A phenylalanine on a loop is the most distinctive residue of this site on 5-formyltetrahydrofolate cyclo-ligase from Eubacteriales, an enzyme of folate metabolism. The binder, a 66-residue miniprotein with three helices, gathers its second and third helices around that ring.

Target sequence: MGISVTSKADLRKKVLELRKNLTEEETAGWDQAICQKIKNLGLEKQYGTIYCYISVRGETGTEALIRWYLEQGLKVAVPRVKGREMAFYYIDCFEDLEPGCFGIPEPKKSCMTAEETDAPVIVPGVAFSERFERTGYGAGYYDRFFEKEPQHRKIAICYDFQIAEAIAVDQYDVLMDQIITPGRELSRL

Starting binder sequence: RNLTSEEFKHLMRLADIFWEKHRDAFEKGEMSLEELAEELQKVGEKHVKEELRKEFYQLFYMVYIQ

Modelled complex:
Amino acid sequence: MGISVTSKADLRKKVLELRKNLTEEETAGWDQAICQKIKNLGLEKQYGTIYCYISVRGETGTEALIRWYLEQGLKVAVPRVKGREMAFYYIDCFEDLEPGCFGIPEPKKSCMTAEETDAPVIVPGVAFSERFERTGYGAGYYDRFFEKEPQHRKIAICYDFQIAEAIAVDQYDVLMDQIITPGRELSRL
Amino acid sequence: RNLTSEEFKHLMRLADIFWEKHRDAFEKGEMSLEELAEELQKVGEKHVKEELRKEFYQLFYMVYIQ
Repeated sequence: MGISVTSKADLRKKVLELRKNLTEEETAGWDQAICQKIKNLGLEKQYGTIYCYISVRGETGTEALIRWYLEQGLKVAVPRVKGREMAFYYIDCFEDLEPGCFGIPEPKKSCMTAEETDAPVIVPGVAFSERFERTGYGAGYYDRFFEKEPQHRKIAICYDFQIAEAIAVDQYDVLMDQIITPGRELSRL
Repeated sequence: RNLTSEEFKHLMRLADIFWEKHRDAFEKGEMSLEELAEELQKVGEKHVKEELRKEFYQLFYMVYIQ
């Protein structure tokens, strides 16, 4: 069931309330379906690196996808935030991660910065729309990242209930190129 | 383990109050990300059961930082 609320604040609260009840068992099938759809894009044949977030509870899971790309020999880079900026860093395995200042897994300081400005990016968010609008989290790290590096292919992943008809965005909000859910594949490419 | 509805509501209320208090300083660059995390930890230690503190910090991050 999609989300039809248009206010960003109301939409965030609604989605987060729905997400609080998700368990790994309930989402395993959804994550598997999204993972398979992403694999079917053939990114490992088109790019040398993929940028992908490390999921935590309630987010669309990314661990299986990351492990699979590493097994294919694709470079995987994961985000770390510092101050108001976000950058991506290569990992070879999940042991390259450490808890960040909010307990979110992030790459160790020894991990090398990824500098590909056109790598495909797997993008998280609270809600997305059929118009490829995204309401992210409050601080705008992905929006600022894409403003600085606009060439990246932006592949959003989320569950079907996170899709709304439209989201109010301002002129600086970035549109996604694709949105992948368990039930849908939306693309403007 | 999953949060109960009451636990989620409590954590979200704390996160909302905390963000409302510190948002301006953080967005203006007067407060670093590390300083924000330290202040959040103080809220967690004071108001959140020890077993839920990690969930609280991650919830705040997902809602307001990421």

That phenylalanine is target Phe102. From there, binder helix 3 runs on toward the target segment from Tyr137 to Tyr141, while helix 1 lies against the target helix bearing Leu16, Glu17 and Lys20. All structures and outcomes here are computed rather than measured, so real binding may differ. Each mutant is made from the working design, the best sequence so far, and compared with it; mutations always refer to the binder.

Swapped into the working design, p.Tyr57Phe does not alter predicted binding. Tyr57, on helix 3, rests against target Phe102, and phenylalanine does the same. The hydroxyl appears dispensable, but removing it brings no advantage, so tyrosine stays.

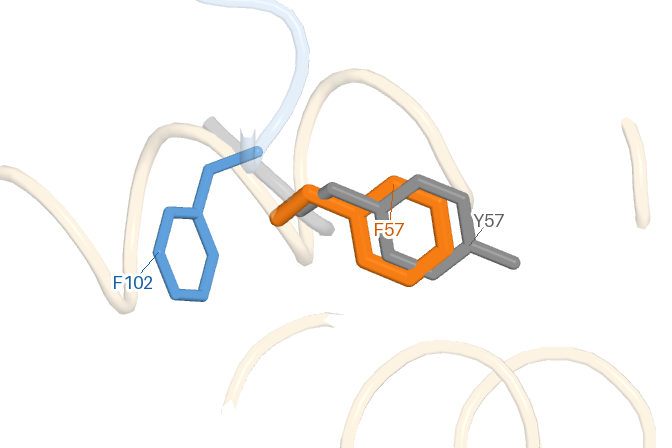
Binder p.Tyr57Phe beside target Phe102, with the old side chain in gray, the new one in orange and the target in blue. Here and below, any dashes link polar atoms that lie close in one sampled model; the text follows the consensus of the predictions, so the two can differ.

Compared with the working design, p.Glu27Ser is predicted to preserve affinity. This helix 1 position only grazes target Arg84 with either side chain. The glutamate forms no salt bridge there, which probably explains why its charge is not missed.

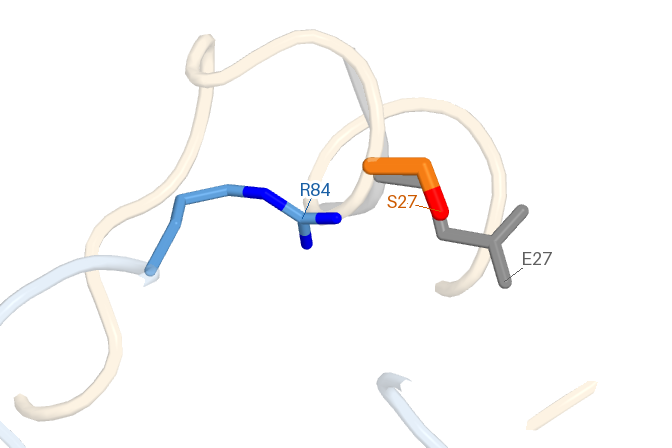
Binder p.Glu27Ser with target Arg84.

For p.Phe8Glu, the computed verdict is steady binding. Phe8, on helix 1, lies across target Leu16, Glu17 and Lys20, whereas glutamate just brushes Lys20. Elsewhere, binder Gln66 comes against target Glu59. One would expect a cost for giving up so much aromatic surface, and the contacts do not clearly explain its absence. Phe8 is retained.

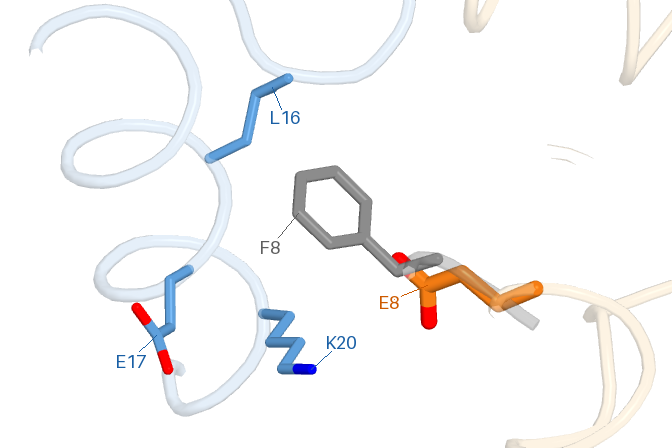
Binder p.Phe8Glu with target Leu16, Glu17 and Lys20.

Introducing p.Arg1Lys leaves modelled binding unchanged. The N-terminal arginine hardly reaches target Arg57, while the lysine hydrogen-bonds to it through its own backbone. Such a bond needs no particular side chain, and at a presumably mobile chain end it may be worth little.

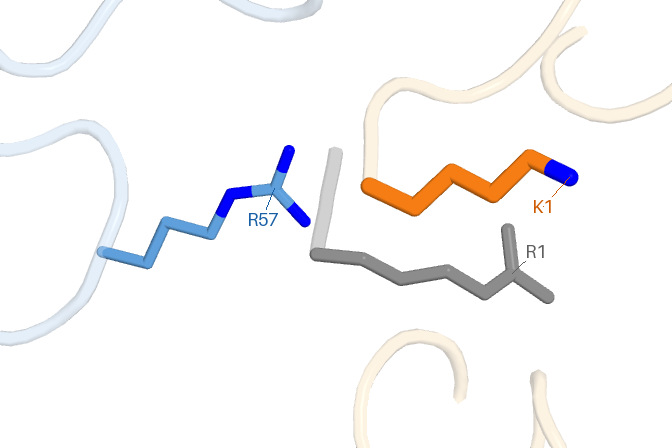
Binder p.Arg1Lys with target Arg57.

The p.Ser5Gln mutant is expected to match the working design in affinity. Ser5, early in helix 1, hydrogen-bonds to target Lys20. Glutamine keeps that bond and lays its longer side chain along the lysine, but the added contact seems to count for little.

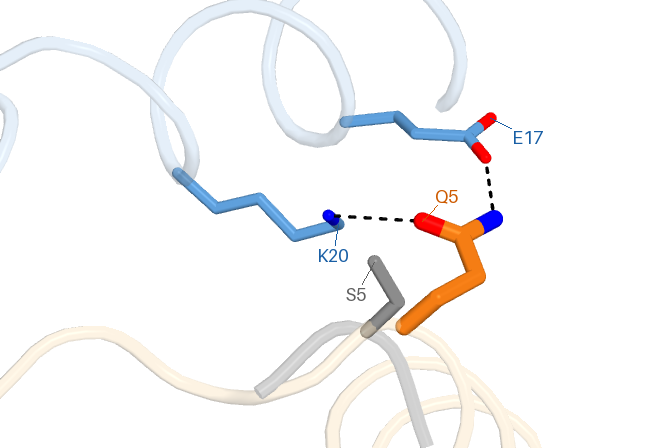
Binder p.Ser5Gln with target Glu17 and Lys20.

With p.Ser5Thr, predicted binding holds steady. Threonine gives up the hydrogen bond and only skims target Glu17 and Lys20, and binder Met62 slips away from target Val56. Since the bond to Lys20 can be kept or lost with the same result, it is probably a minor contributor.

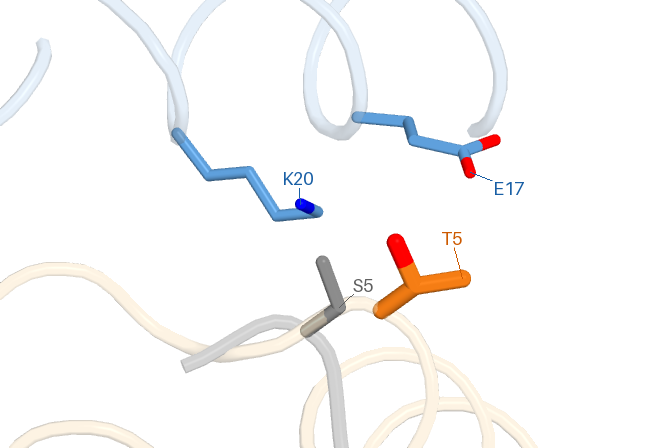
Binder p.Ser5Thr with target Glu17 and Lys20.

Placed in the working design, p.Tyr57Trp makes no difference to computed binding. The indole leans on target Phe102 as the tyrosine ring does, and finds no new partner despite its larger surface.

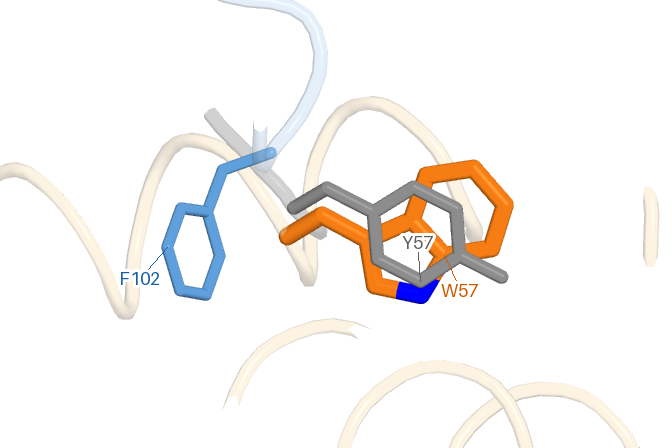
Binder p.Tyr57Trp with target Phe102.

Relative to the working design, p.Tyr57Arg is predicted to maintain affinity. Arginine retains only a glancing contact with target Phe102, and binder Met62 again leaves target Val56. With tyrosine, phenylalanine, tryptophan and arginine all comparable, position 57 looks like a tolerant edge of the cluster around that ring. The working design is still the starting sequence.

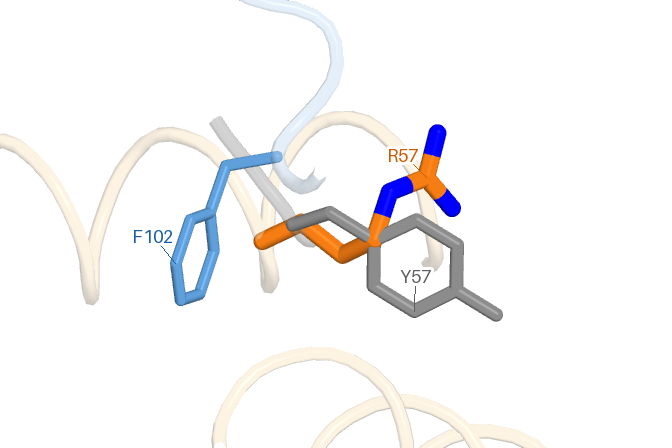
Binder p.Tyr57Arg with target Phe102.

For p.Met62Gln, the computed verdict is greatly improved binding. Met62, on helix 3, makes a nonpolar contact with target Val56. Glutamine instead hydrogen-bonds to target Arg19 and to the backbone of target Arg57, and sits against target Glu59. Its neighbours also settle in: binder Glu55 against target Arg57, binder Gln58 against target Val56, and binder Val63 against target Arg12.

The likely reason is that this spot is largely polar. An amide has about the reach of methionine but can both donate and accept hydrogen bonds, so it can bridge a target helix and a target loop in a way the thioether cannot. Gln62 enters the working design.

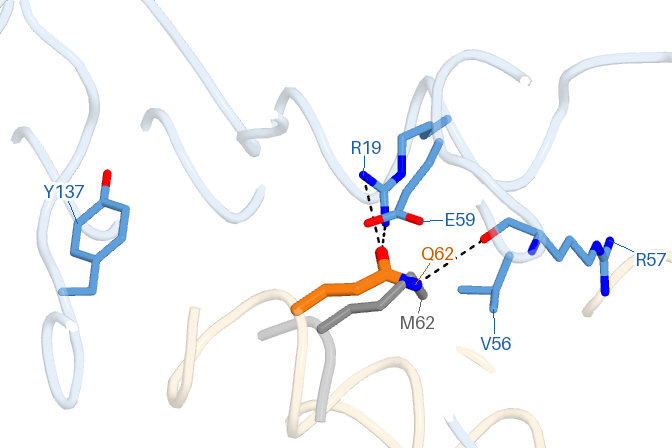
Binder p.Met62Gln with target Arg19, Val56, Arg57, Glu59 and Tyr137.

Swapped into this new working design, p.Glu55Asp impairs predicted binding. Glu55, on helix 3, both lies along target Arg57 and forms a salt bridge with it; aspartate, a methylene shorter, keeps only the salt bridge. Farther off, binder Asp16 loses its salt bridge to target Arg12, and binder Trp19 and Gln58 lose their packing against target Gly138 and Gly103, respectively. A new hydrogen bond from the backbone of binder Val63 to target Arg12 apparently does not compensate. The charge is unchanged, so reach seems to matter here, and Glu55 stays.

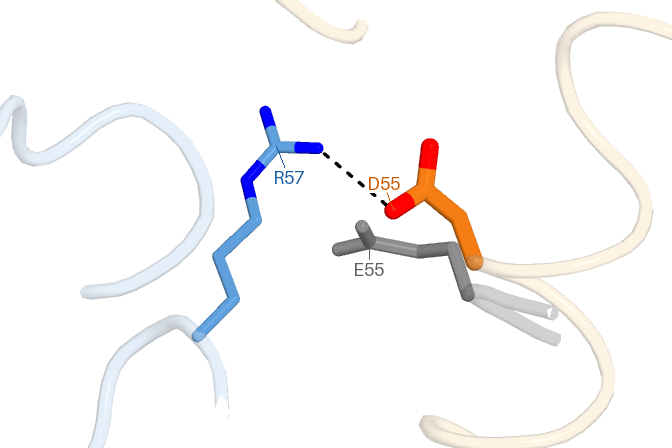
Binder p.Glu55Asp with target Arg57.

Against the working design, p.Asn2Ala is expected to preserve affinity. Asn2, in the N-terminal loop, hydrogen-bonds to target Arg57, which alanine scarcely reaches. As at position 1, a polar contact from this end of the chain seems to carry little weight. The mutation is not carried forward.

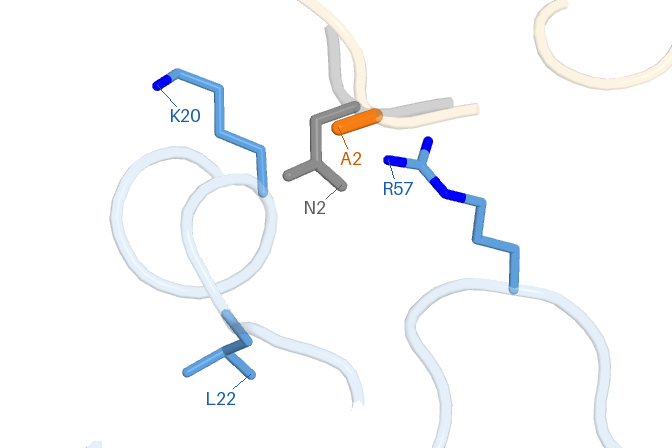
Binder p.Asn2Ala with target Lys20, Leu22 and Arg57.

With p.Ile65Met, modelled binding improves. Ile65, at the end of helix 3, rests on target Tyr141 and shares a backbone-to-backbone hydrogen bond with it. Methionine preserves these, reaches target Ala139, and adds a main-chain bond with target Gly140. The gain comes even though binder Phe26 parts from target Tyr141 and binder Val63 from target Leu16. A flexible, unbranched side chain may let the backbones fit more closely, at least in this sequence context. Met65 is adopted.

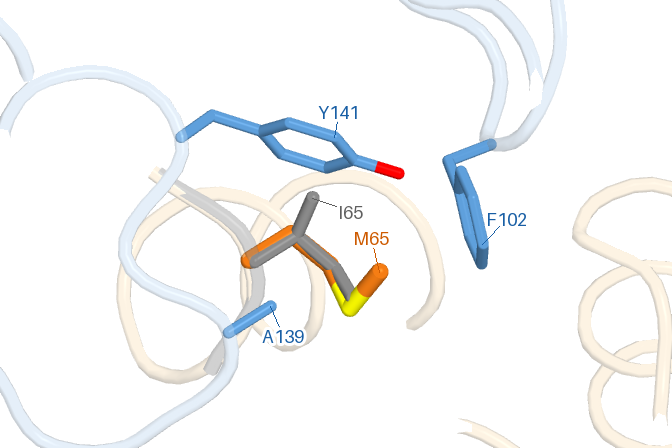
Binder p.Ile65Met with target Phe102, Ala139 and Tyr141.

Added to the working design, p.Leu33Val boosts predicted binding. Leu33, on helix 2, meets target Val81, Lys82, Cys101 and Phe102, and the smaller valine keeps all but Cys101. The new contacts appear elsewhere: binder Met65 now reaches target Phe102, and the backbone of binder Gln66 hydrogen-bonds to target Arg134. Trimming the side chain may allow the binder to seat a little differently, to the benefit of its C-terminus. Val33 joins Gln62 and Met65 in the working design.

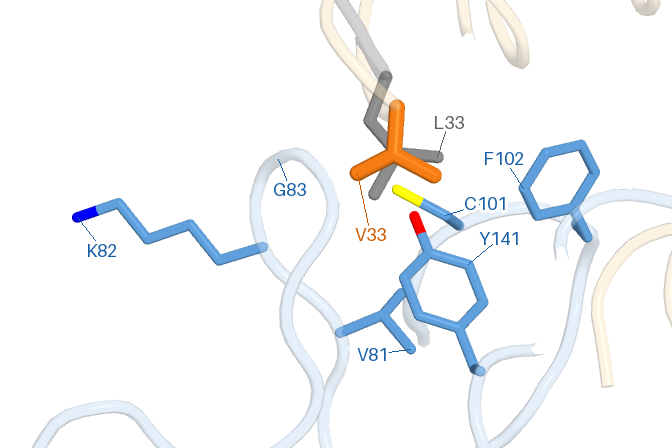
Binder p.Leu33Val with target Val81, Lys82, Gly83, Cys101, Phe102 and Tyr141.

Compared with that design, p.Ala37Ser is predicted to leave affinity about the same. Ala37, on helix 2, is tucked against target Cys101 and Phe102. Serine fits the same space and adds a hydrogen bond to the Phe102 backbone. Binder Glu34 and Leu36 also close on this stretch, but binder Trp19 loses target Ala139, and binder Val63 trades target Tyr137 for Arg12. Gains and losses may cancel, or the new bond may merely repay the cost of stripping water from a hydroxyl. Alanine remains.

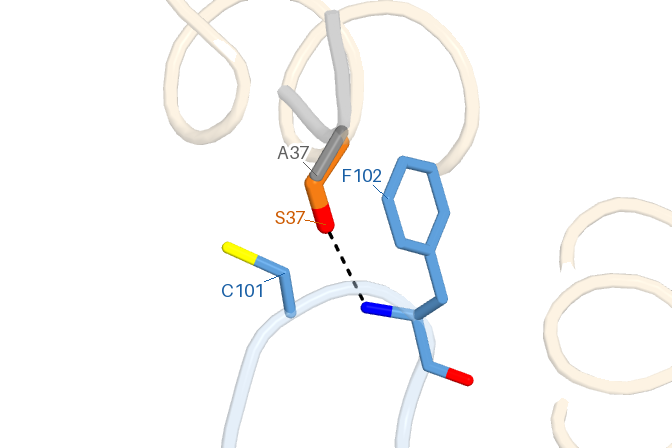
Binder p.Ala37Ser with target Cys101 and Phe102.

For p.Ser5Asn, the modelled verdict is unchanged binding. In the current working design Ser5 has no consistent partner on the target. Asparagine restores the hydrogen bond to target Lys20, and the backbone of binder Phe26 picks up a bond to target Arg84. The result agrees with the other mutations at position 5, and serine is kept.

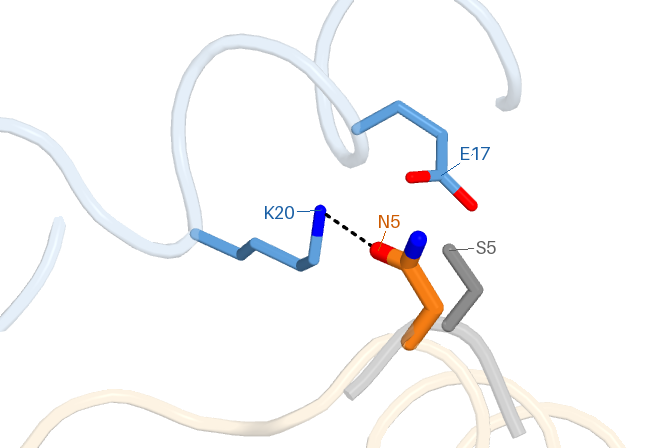
Binder p.Ser5Asn with target Glu17 and Lys20.

Put into the working design, the reversion p.Met65Ile does not appreciably alter predicted binding. Isoleucine holds on to target Phe102 and Tyr141, including the main-chain bond to Tyr141, but loses target Ala139 and the bond to Gly140. Binder Gln66 lets go of target Arg134, while binder Val33 meets target Gly83 and the backbone of binder Phe26 bonds to target Arg84.

Methionine's earlier advantage therefore seems to depend on context. With Val33 present, either side chain reaches target Phe102, which may narrow the difference between them. Met65 stays.

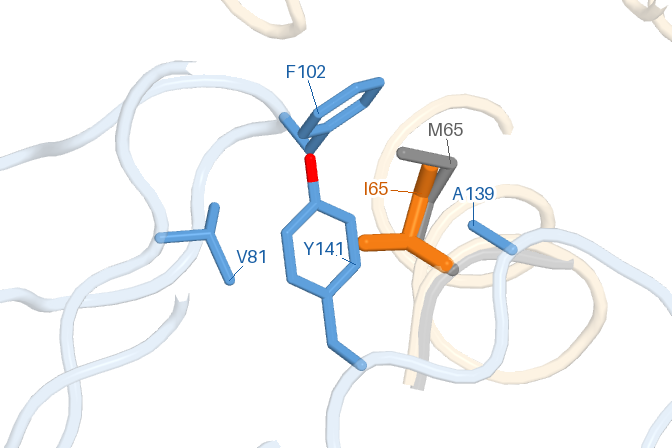
Binder p.Met65Ile with target Val81, Phe102, Ala139 and Tyr141.

Relative to the working design, p.Gln66Lys is predicted to reduce affinity sharply. The C-terminal Gln66 hydrogen-bonds to target Glu59 and nestles against target Pro124 and Tyr142, while its backbone bonds to target Arg134 and to the main chain of Tyr141 and Tyr142. Lysine forms a salt bridge with Glu59 and contacts target Pro124 and Tyr137, but all those backbone bonds disappear.

The disturbance spreads: binder Leu3, Met12 and Asp16 lose their respective interactions with target Asn21, Leu16 and Arg12, although binder Asn2 and Glu34 gain target Arg57 and Cys101. Accommodating the longer, charged side chain probably pulls the terminus out of position, at a cost the ion pair cannot cover. Gln66 is retained.

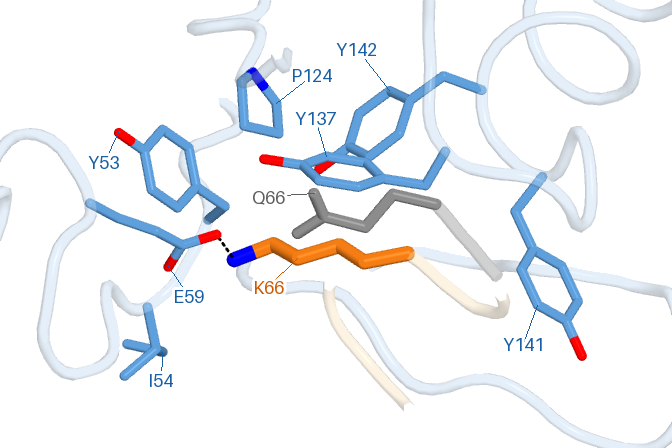
Binder p.Gln66Lys with target residues including Glu59, Pro124, Tyr137, Tyr141 and Tyr142.

The best design overall is p.Leu33Val/p.Met62Gln/p.Ile65Met. It is predicted to bind far better than the starting sequence, and its interface is modelled with confidence.

Final binder sequence: RNLTSEEFKHLMRLADIFWEKHRDAFEKGEMSVEELAEELQKVGEKHVKEELRKEFYQLFYQVYMQ

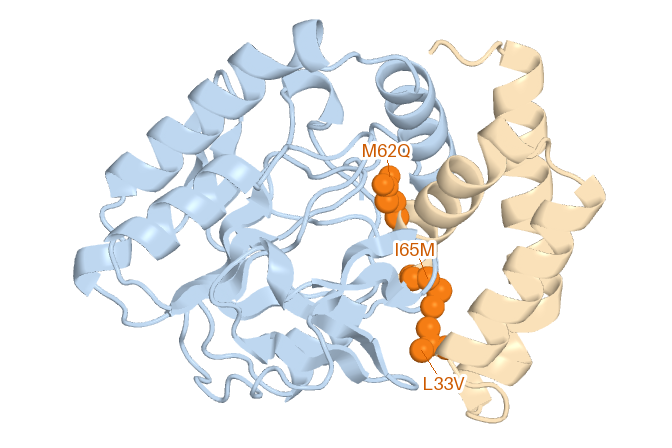
The whole final complex, with the target in pale blue, the binder in pale orange and the side chains of p.Leu33Val/p.Met62Gln/p.Ile65Met as orange spheres.

The predictions favor a binder that pairs a nonpolar cradle for target Phe102 with well-placed polar groups along helix 3. Binder Val33, Ala37, Leu40, Tyr57, Phe60, Tyr61 and Met65 form the cradle, although positions 40, 60 and 61 are untested. Valine is preferred to leucine at 33, small alanine or serine suits 37, and either methionine or isoleucine serves at 65 once Val33 is present. Binder positions 1, 2, 5, 8, 27 and 57 tolerate the substitutions tried without gaining from them.

The strongest predicted preferences are for neutral amides: binder Gln62 to link target Arg19 with the backbone of target Arg57, and binder Gln66 to meet target Glu59 while its own backbone engages target Arg134, Tyr141 and Tyr142. Binder position 55 does better with the full length of glutamate alongside target Arg57. The choices to avoid are methionine in the polar site at 62, a shortened acid at 55, and a lysine at 66 that gains a salt bridge at the expense of the terminal backbone hydrogen bonds.